# Single-residue swaps in a nanobody designed against a VapC toxin

The target was a type II toxin-antitoxin system VapC family toxin from Acidimicrobiia.

Target sequence: MNVLLDTNVLLRLVSDSDTINDSFKRDVEAGLDSGDVAVSAVTFMETTRLHHHRRIDLGCHPATWRRERLRSGLREIPIDGNLAVESVLLMNSGFHRDPADQLIVATAMRTGMDLATFDSAIHDWASRTHLIALRDPTR

Starting nanobody, numbered sequentially along the chain: EVQLVESGGGLVQAGGSLGLSCSASGLTVSTYRNGWYRQAPGKQREFVARITVTGSTKYADTVKGRFTISRDNAKNTVYLQMNSLKPEDTAVYYCSSVKGLLPTYWGQGTLVTVSS

Backbone model:
């Protein structure tokens, strides 16, 4: 497995959500040992914003929360200037989503990782363009 | 209620050996990734060793060849054997247990002091 998690999938894994298939959870467990499970750095911006605005409760300081996810084996893919440009240029292929989604999808393209997401708009776009591979967390 | 209780810490001479134990209750260690971390005064908690559900191990470079992590599933206990101890190994040692990306369980820690 070589998978990039979107923010929603990460949060559901952290909460052991029943919406994620048990086979996917086992694959993540194995991938955490080998560095094959990653998030974009933008995911920690998103979880921090949600926590700050009281939309979720991380249960500790966001910097501590991030550090603990990385200690569990989660890999963080940094955002650089080239990735930032590439994320906006996804609009040329019809991807008109918010900046966080653009950065996450651009990260999947650069790294060749499968993107794990529940987002139907990302699924539809990927089906049309074949620019990224997806991993369905329900299967 | 989950509890991880470390034991076996103490004072030891440089070059000596010490074995730490982490006794778990409220979880089954065989289904968790188990680890040891340490924190020296004024420093951040740092990784020492971990053992996975399948028994695969990993060590920090500073302890490779000197420390061994192991697990006894029947006793629900994780161990850290520390050999060839150095003064820089002085720290509070914490055991941890985590499944997937769920929050990590931590013990209260046991102090290891290595004297020169």
């Amino acid at each position: 497995m070589n998978v990039l998690l979107d923010t929603n999938v990460l949060l559901r894994l952290v909460s052991d959500s029943d919406t994620i298939n048990d086979s996917f959870k086992r694959d993540v467990e194995a991938g955490l040992d080998s560095g094959d499970v990653a998030v974009s750095a933008v995911t920690f911006m998103e979880t921090t914003r949600l926590h700050h605005h009281r939309r979720i409760d991380l249960g500790c300081h966001p910097a501590t929360w991030r550090r603990e996810r990385l200690r569990s084996g989660l890999r963080e893919i940094p955002i650089d200037g080239n990735l930032a440009v590439e994320s906006v240029l996804l609009m040329n292929s019809g991807f008109h989503r918010d900046p966080a989604d653009q950065l996450i999808v651009a990260t999947a393209m650069r790294t060749g990782m499968d993107l794990a997401t529940f987002d139907s708009a990302i699924h539809d776009w990927a089906s049309r363009t074949h620019l990224i591979a997806l991993r369905d967390p329900t299967r | 209620e989950v509890q991880l209780v470390e034991s076996g810490g103490g004072l030891v001479q440089a070059g000596g050996s010490l074995g730490l134990s982490c006794s778990a209750s409220g979880l089954t260690v065989s289904t968790y990734r188990n680890g040891w971390y340490r924190q020296a005064p004024g420093k951040q908690r740092e990784f020492v060793a971990r053992i996975t559900v399948t028994g695969s191990t990993k060590y920090a470079d500073t302890v490779k060849g000197r420390f061994t992590i192991s697990r006894d599933n029947a006793k629900n206990t994780v161990y850290l054997q520390m050999n060839s101890l150095k003064p820089e190994d002085t720290a509070v040692y914490y055991c941890s247990s985590v499944k997937g990306l769920l929050p990590t369980y931590w013990g209260q820690g046991t102090l290891v002091t290595v004297s020169s």

None of these binders was made or assayed, and all structures and effects on binding are computed predictions.

Step 1. Alanine was put in place of Arg33, in the binder's CDR1. The starting design, which served as the parent, had no reliable pose from which to read contacts. The variant ranked lower and was dropped. It also lacked a reliable pose, leaving the cost of removing the long, positive side chain unexplained.

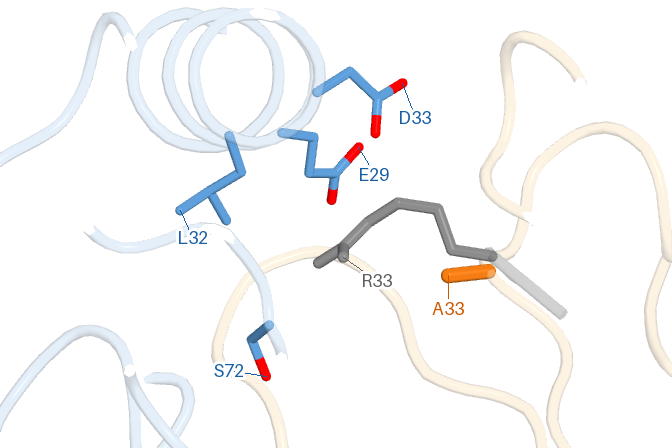
Alanine in place of binder Arg33, with the old side chain gray, the new one orange, and target Glu29, Leu32, Asp33 and Ser72 blue. These views use one predicted model apiece and draw its polar contacts as dashes; the text follows the consensus of the predictions, so the two can differ.

Step 2. Glutamate in place of binder Arg33, whose partners were unknown, reversed the charge. Predicted binding was worse, and arginine stayed. No dependable pose emerged, but both swaps had removed a positive charge, suggesting that it mattered.

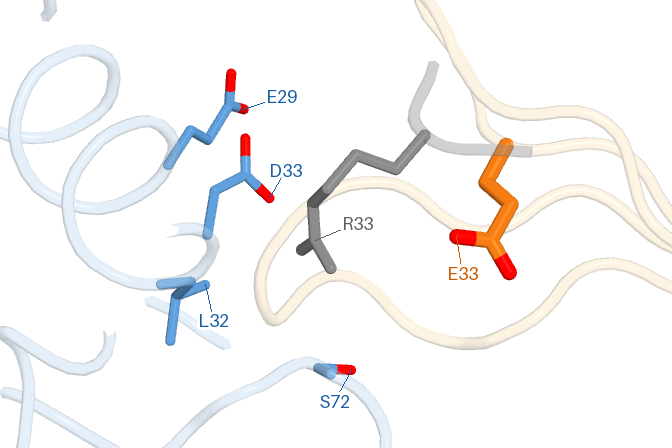
Glutamate in place of binder Arg33, with target Glu29, Leu32, Asp33 and Ser72.

Step 3. Histidine was tried in place of Gly100, a CDR3 residue with no assignable contacts. This design ranked below the parent and was set aside. Its placement remained uncertain, so any need for glycine's small size or flexibility was conjecture.

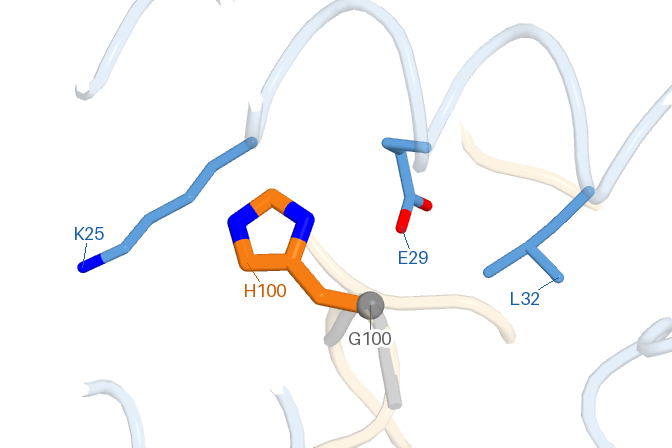
Histidine in place of binder Gly100, with target Lys25, Glu29 and Leu32.

Step 4. Aspartate in place of Leu102 put a negative charge at a hydrophobic CDR3 position with undefined contacts. The variant was predicted to bind worse, and leucine was retained. Without a trustworthy pose, the effects of charge and shape could not be separated.

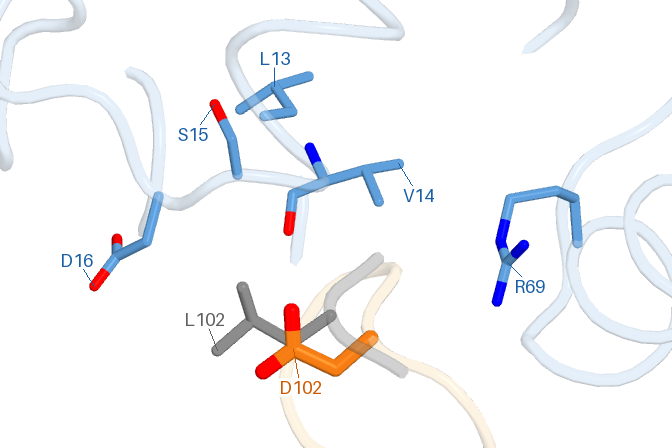
Aspartate in place of binder Leu102, with target Leu13, Val14, Ser15, Asp16 and Arg69.

Step 5. Glycine in place of Leu101 removed a CDR3 side chain whose partners were likewise unknown. The swap ranked lower and was discarded. The pose stayed unresolved, although lost hydrophobic surface or a looser loop could have contributed.

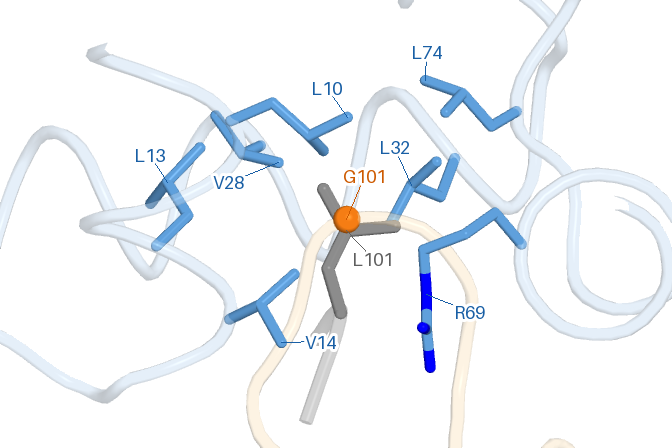
Glycine in place of binder Leu101, with target Leu10, Leu13, Val14, Val28, Leu32, Arg69 and Leu74.

Step 6. Methionine went in place of binder Leu101, still without defined contacts. Binding was predicted to be worse, so the parent was unchanged. No contacts could be assigned to methionine either, but the result suggested that leucine's branched shape mattered as well as its hydrophobicity.

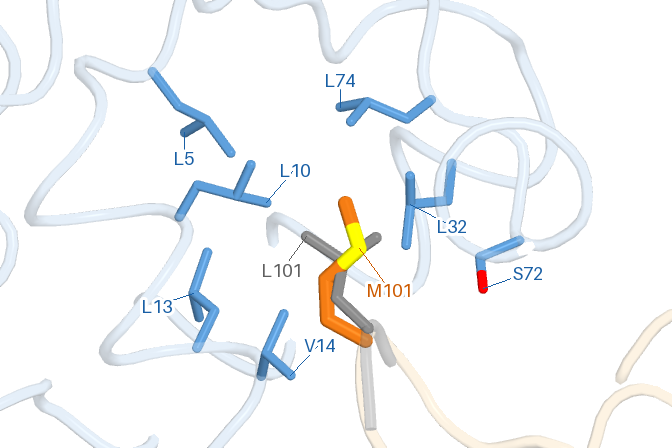
Methionine in place of binder Leu101, with target Leu5, Leu10, Leu13, Val14, Leu32, Ser72 and Leu74.

Step 7. Isoleucine was put in place of Thr104, another CDR3 residue with no known partners. The design ranked far higher and became the parent. It adopted a credible pose, with Ile104 lying against target Glu68 and Arg71. Exchanging threonine's hydroxyl for an ethyl group probably gave better cover to the aliphatic stems of these charged helical residues.

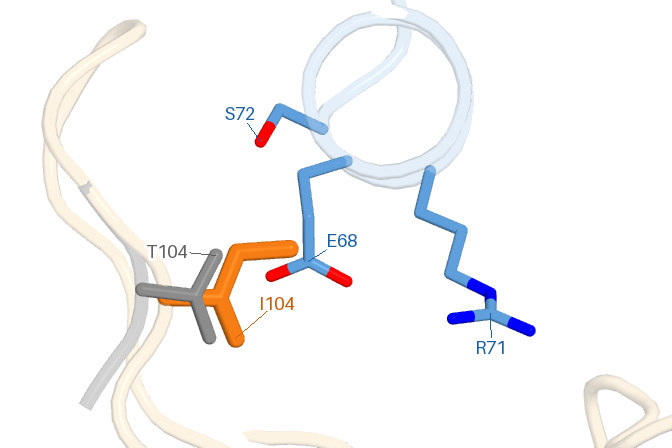
Isoleucine in place of binder Thr104, with target Glu68, Arg71 and Ser72.

Step 8. Lysine was tried in place of binder Arg33, which in the new parent formed a salt bridge with target Glu29, rested on Leu32 and hydrogen-bonded to the Ser72 backbone. The modelled interface improved, and the swap was carried forward. Lys33 kept the Ser72 bond but paired with target Asp33. Binder Arg50 lost its own salt bridge to Asp33, and binder Gly100 lost its backbone hydrogen bond to Glu29. Lysine's compact charged tip may have fitted between Asp33 and Ser72 well enough to outweigh these losses.

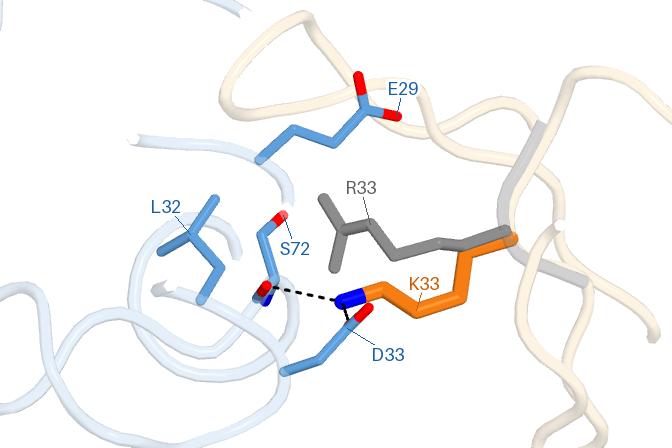
Lysine in place of binder Arg33, with target Glu29, Leu32, Asp33 and Ser72.

Step 9. Glutamine went in place of binder Leu102, which leaned on Asp16 in a target loop. The variant was predicted to bind better and became the parent. Gln102 still lay against Asp16, while backbone hydrogen bonds formed from binder Gly100 to target Glu29 and from binder Leu101 to target Arg69. A neutral amide plausibly suited the acidic neighbour and let CDR3 settle, whereas the aspartate of step 4 may have been repelled.

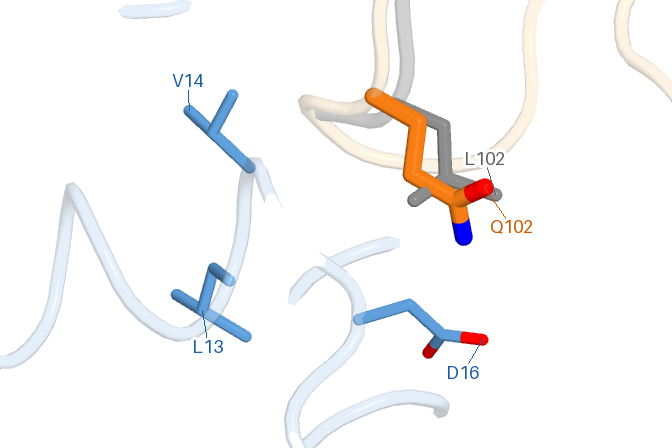
Glutamine in place of binder Leu102, with target Leu13, Val14 and Asp16.

Step 10. Leucine was put in place of binder Ile104, which rested against target Glu68. The design ranked lower, and isoleucine was kept. Leu104 also met Glu68, so the contacts did not explain the difference. Isoleucine's branch next to the backbone may have given a closer fit.

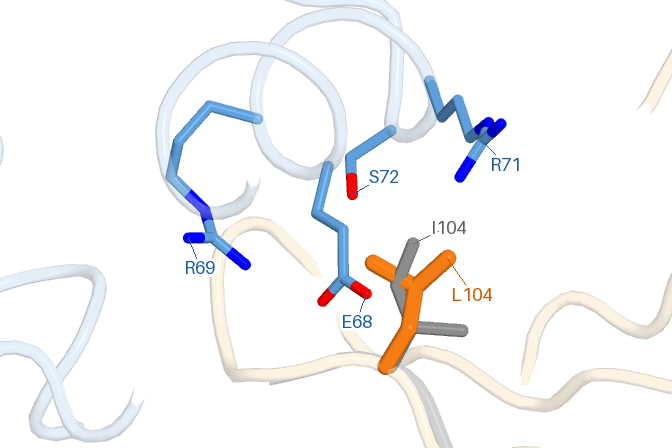
Leucine in place of binder Ile104, with target Glu68, Arg69, Arg71 and Ser72.

Step 11. Asparagine was tried in place of binder Lys33, which linked target Asp33 and the Ser72 backbone. The modelled interface deteriorated sharply, and the swap was rejected. Asn33 only grazed Asp33, and a new contact between binder Pro103 and target Val14 did not compensate. Asparagine presumably lacked both the reach and the charge for lysine's interactions.

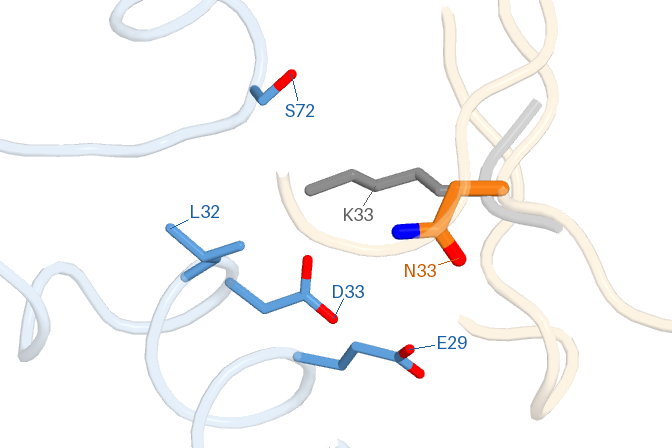
Asparagine in place of binder Lys33, with target Glu29, Leu32, Asp33 and Ser72.

Step 12. Tyrosine in place of binder Lys33 brought an aromatic ring to the position that engaged target Asp33 and Ser72. Predicted binding was far worse, so lysine remained. Tyr33 made only marginal contact with Asp33, the Ser72 bond disappeared, and binder Gly100 lost its bond to target Glu29. Length and a polar tip apparently could not replace a positive charge.

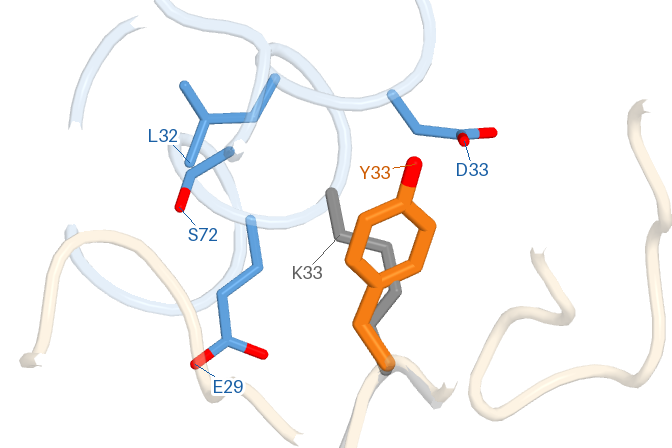
Tyrosine in place of binder Lys33, with target Glu29, Leu32, Asp33 and Ser72.

Step 13. Serine went in place of binder Ile104, the packing partner of target Glu68. This variant ranked far lower and was dropped. Ser104 scarcely reached Glu68, and the binder's framework Trp106 lost its hydrogen bond to that residue. Isoleucine's bulk may therefore have both covered Glu68 and kept it aligned with the tryptophan.

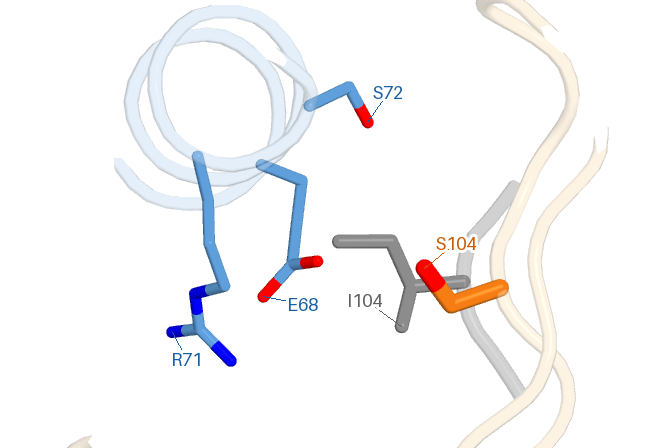
Serine in place of binder Ile104, with target Glu68, Arg71 and Ser72.

Step 14. Threonine in place of binder Ile104 restored the starting residue at the contact with target Glu68. The modelled interface deteriorated greatly, and the parent stood. Thr104 merely brushed target Glu68, Arg69 and Ser72, and the bond from binder Trp106 was again lost. Because threonine shares isoleucine's β-branch, branching without enough nonpolar bulk seemed insufficient.

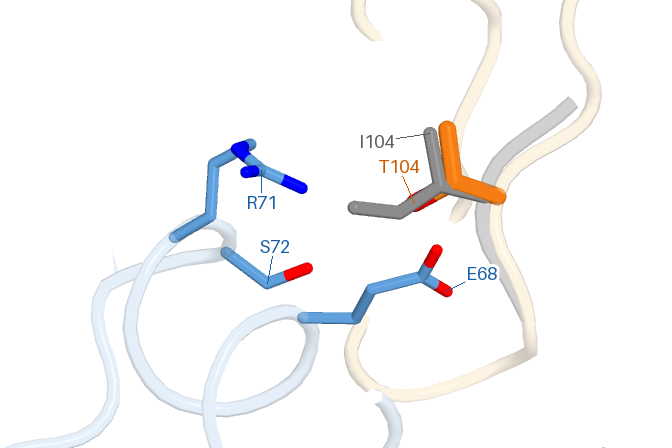
Threonine in place of binder Ile104, with target Glu68, Arg71 and Ser72.

Step 15. Histidine was put in place of binder Lys33, the partner of target Asp33 and Ser72. The design was predicted to bind far worse and was discarded. It could not be placed reliably on the target. Histidine is shorter than lysine and mostly uncharged at neutral pH, so it probably could not sustain the salt bridge.

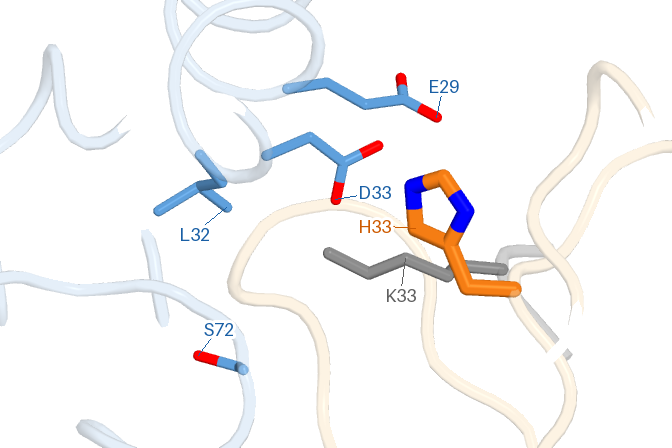
Histidine in place of binder Lys33, with target Glu29, Leu32, Asp33 and Ser72.

Step 16. Glutamate was tried in place of binder Leu101, which nestled among target Leu13, Leu32 and Leu74 and made a backbone hydrogen bond to Arg69. The variant ranked far lower and was not kept. No dependable pose remained, most likely because burying a carboxylate among leucines is costly.

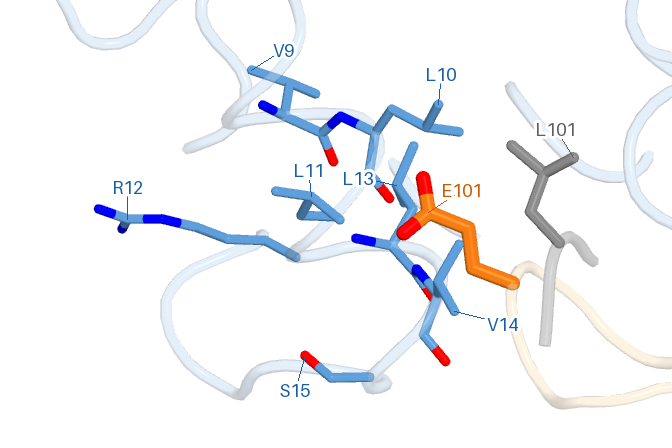
Glutamate in place of binder Leu101, overlaid on the parent's pose, with target residues Val9 to Ser15.

The best design was that of step 9, with lysine in place of Arg33, glutamine in place of Leu102 and isoleucine in place of Thr104. It ranked far higher than the starting nanobody, and its interface was predicted with confidence.

Final sequence: EVQLVESGGGLVQAGGSLGLSCSASGLTVSTYKNGWYRQAPGKQREFVARITVTGSTKYADTVKGRFTISRDNAKNTVYLQMNSLKPEDTAVYYCSSVKGLQPIYWGQGTLVTVSS

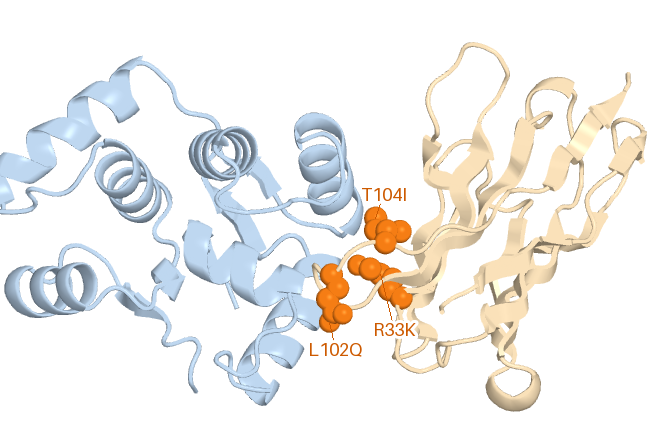
The whole final complex, with the target pale blue, the binder pale orange and the side chains that differ from the start as orange spheres.

Overall, the predictions favored two hydrophobic anchors in the binder's CDR3. Leucine at 101 met the patch formed by target Leu13, Leu32 and Leu74, and was preferred to glycine, methionine and glutamate. Isoleucine at 104 covered target Glu68; leucine there ranked lower, and small polar residues far lower.

Beside these anchors, the predictions favored a long, positive side chain at binder position 33, with lysine ahead of arginine, reaching target Asp33 and the Ser72 backbone. Every neutral or acidic replacement tried there ranked lower. At binder position 102, next to target Asp16, they favored neutral, polar glutamine and disfavored aspartate. Glycine at 100, whose backbone bonded to target Glu29, was preferred to histidine, the only alternative tried. Two framework residues, neither of them varied, completed the modelled interface: Tyr37 lay against target Arg71, and Trp106 hydrogen-bonded to target Glu68.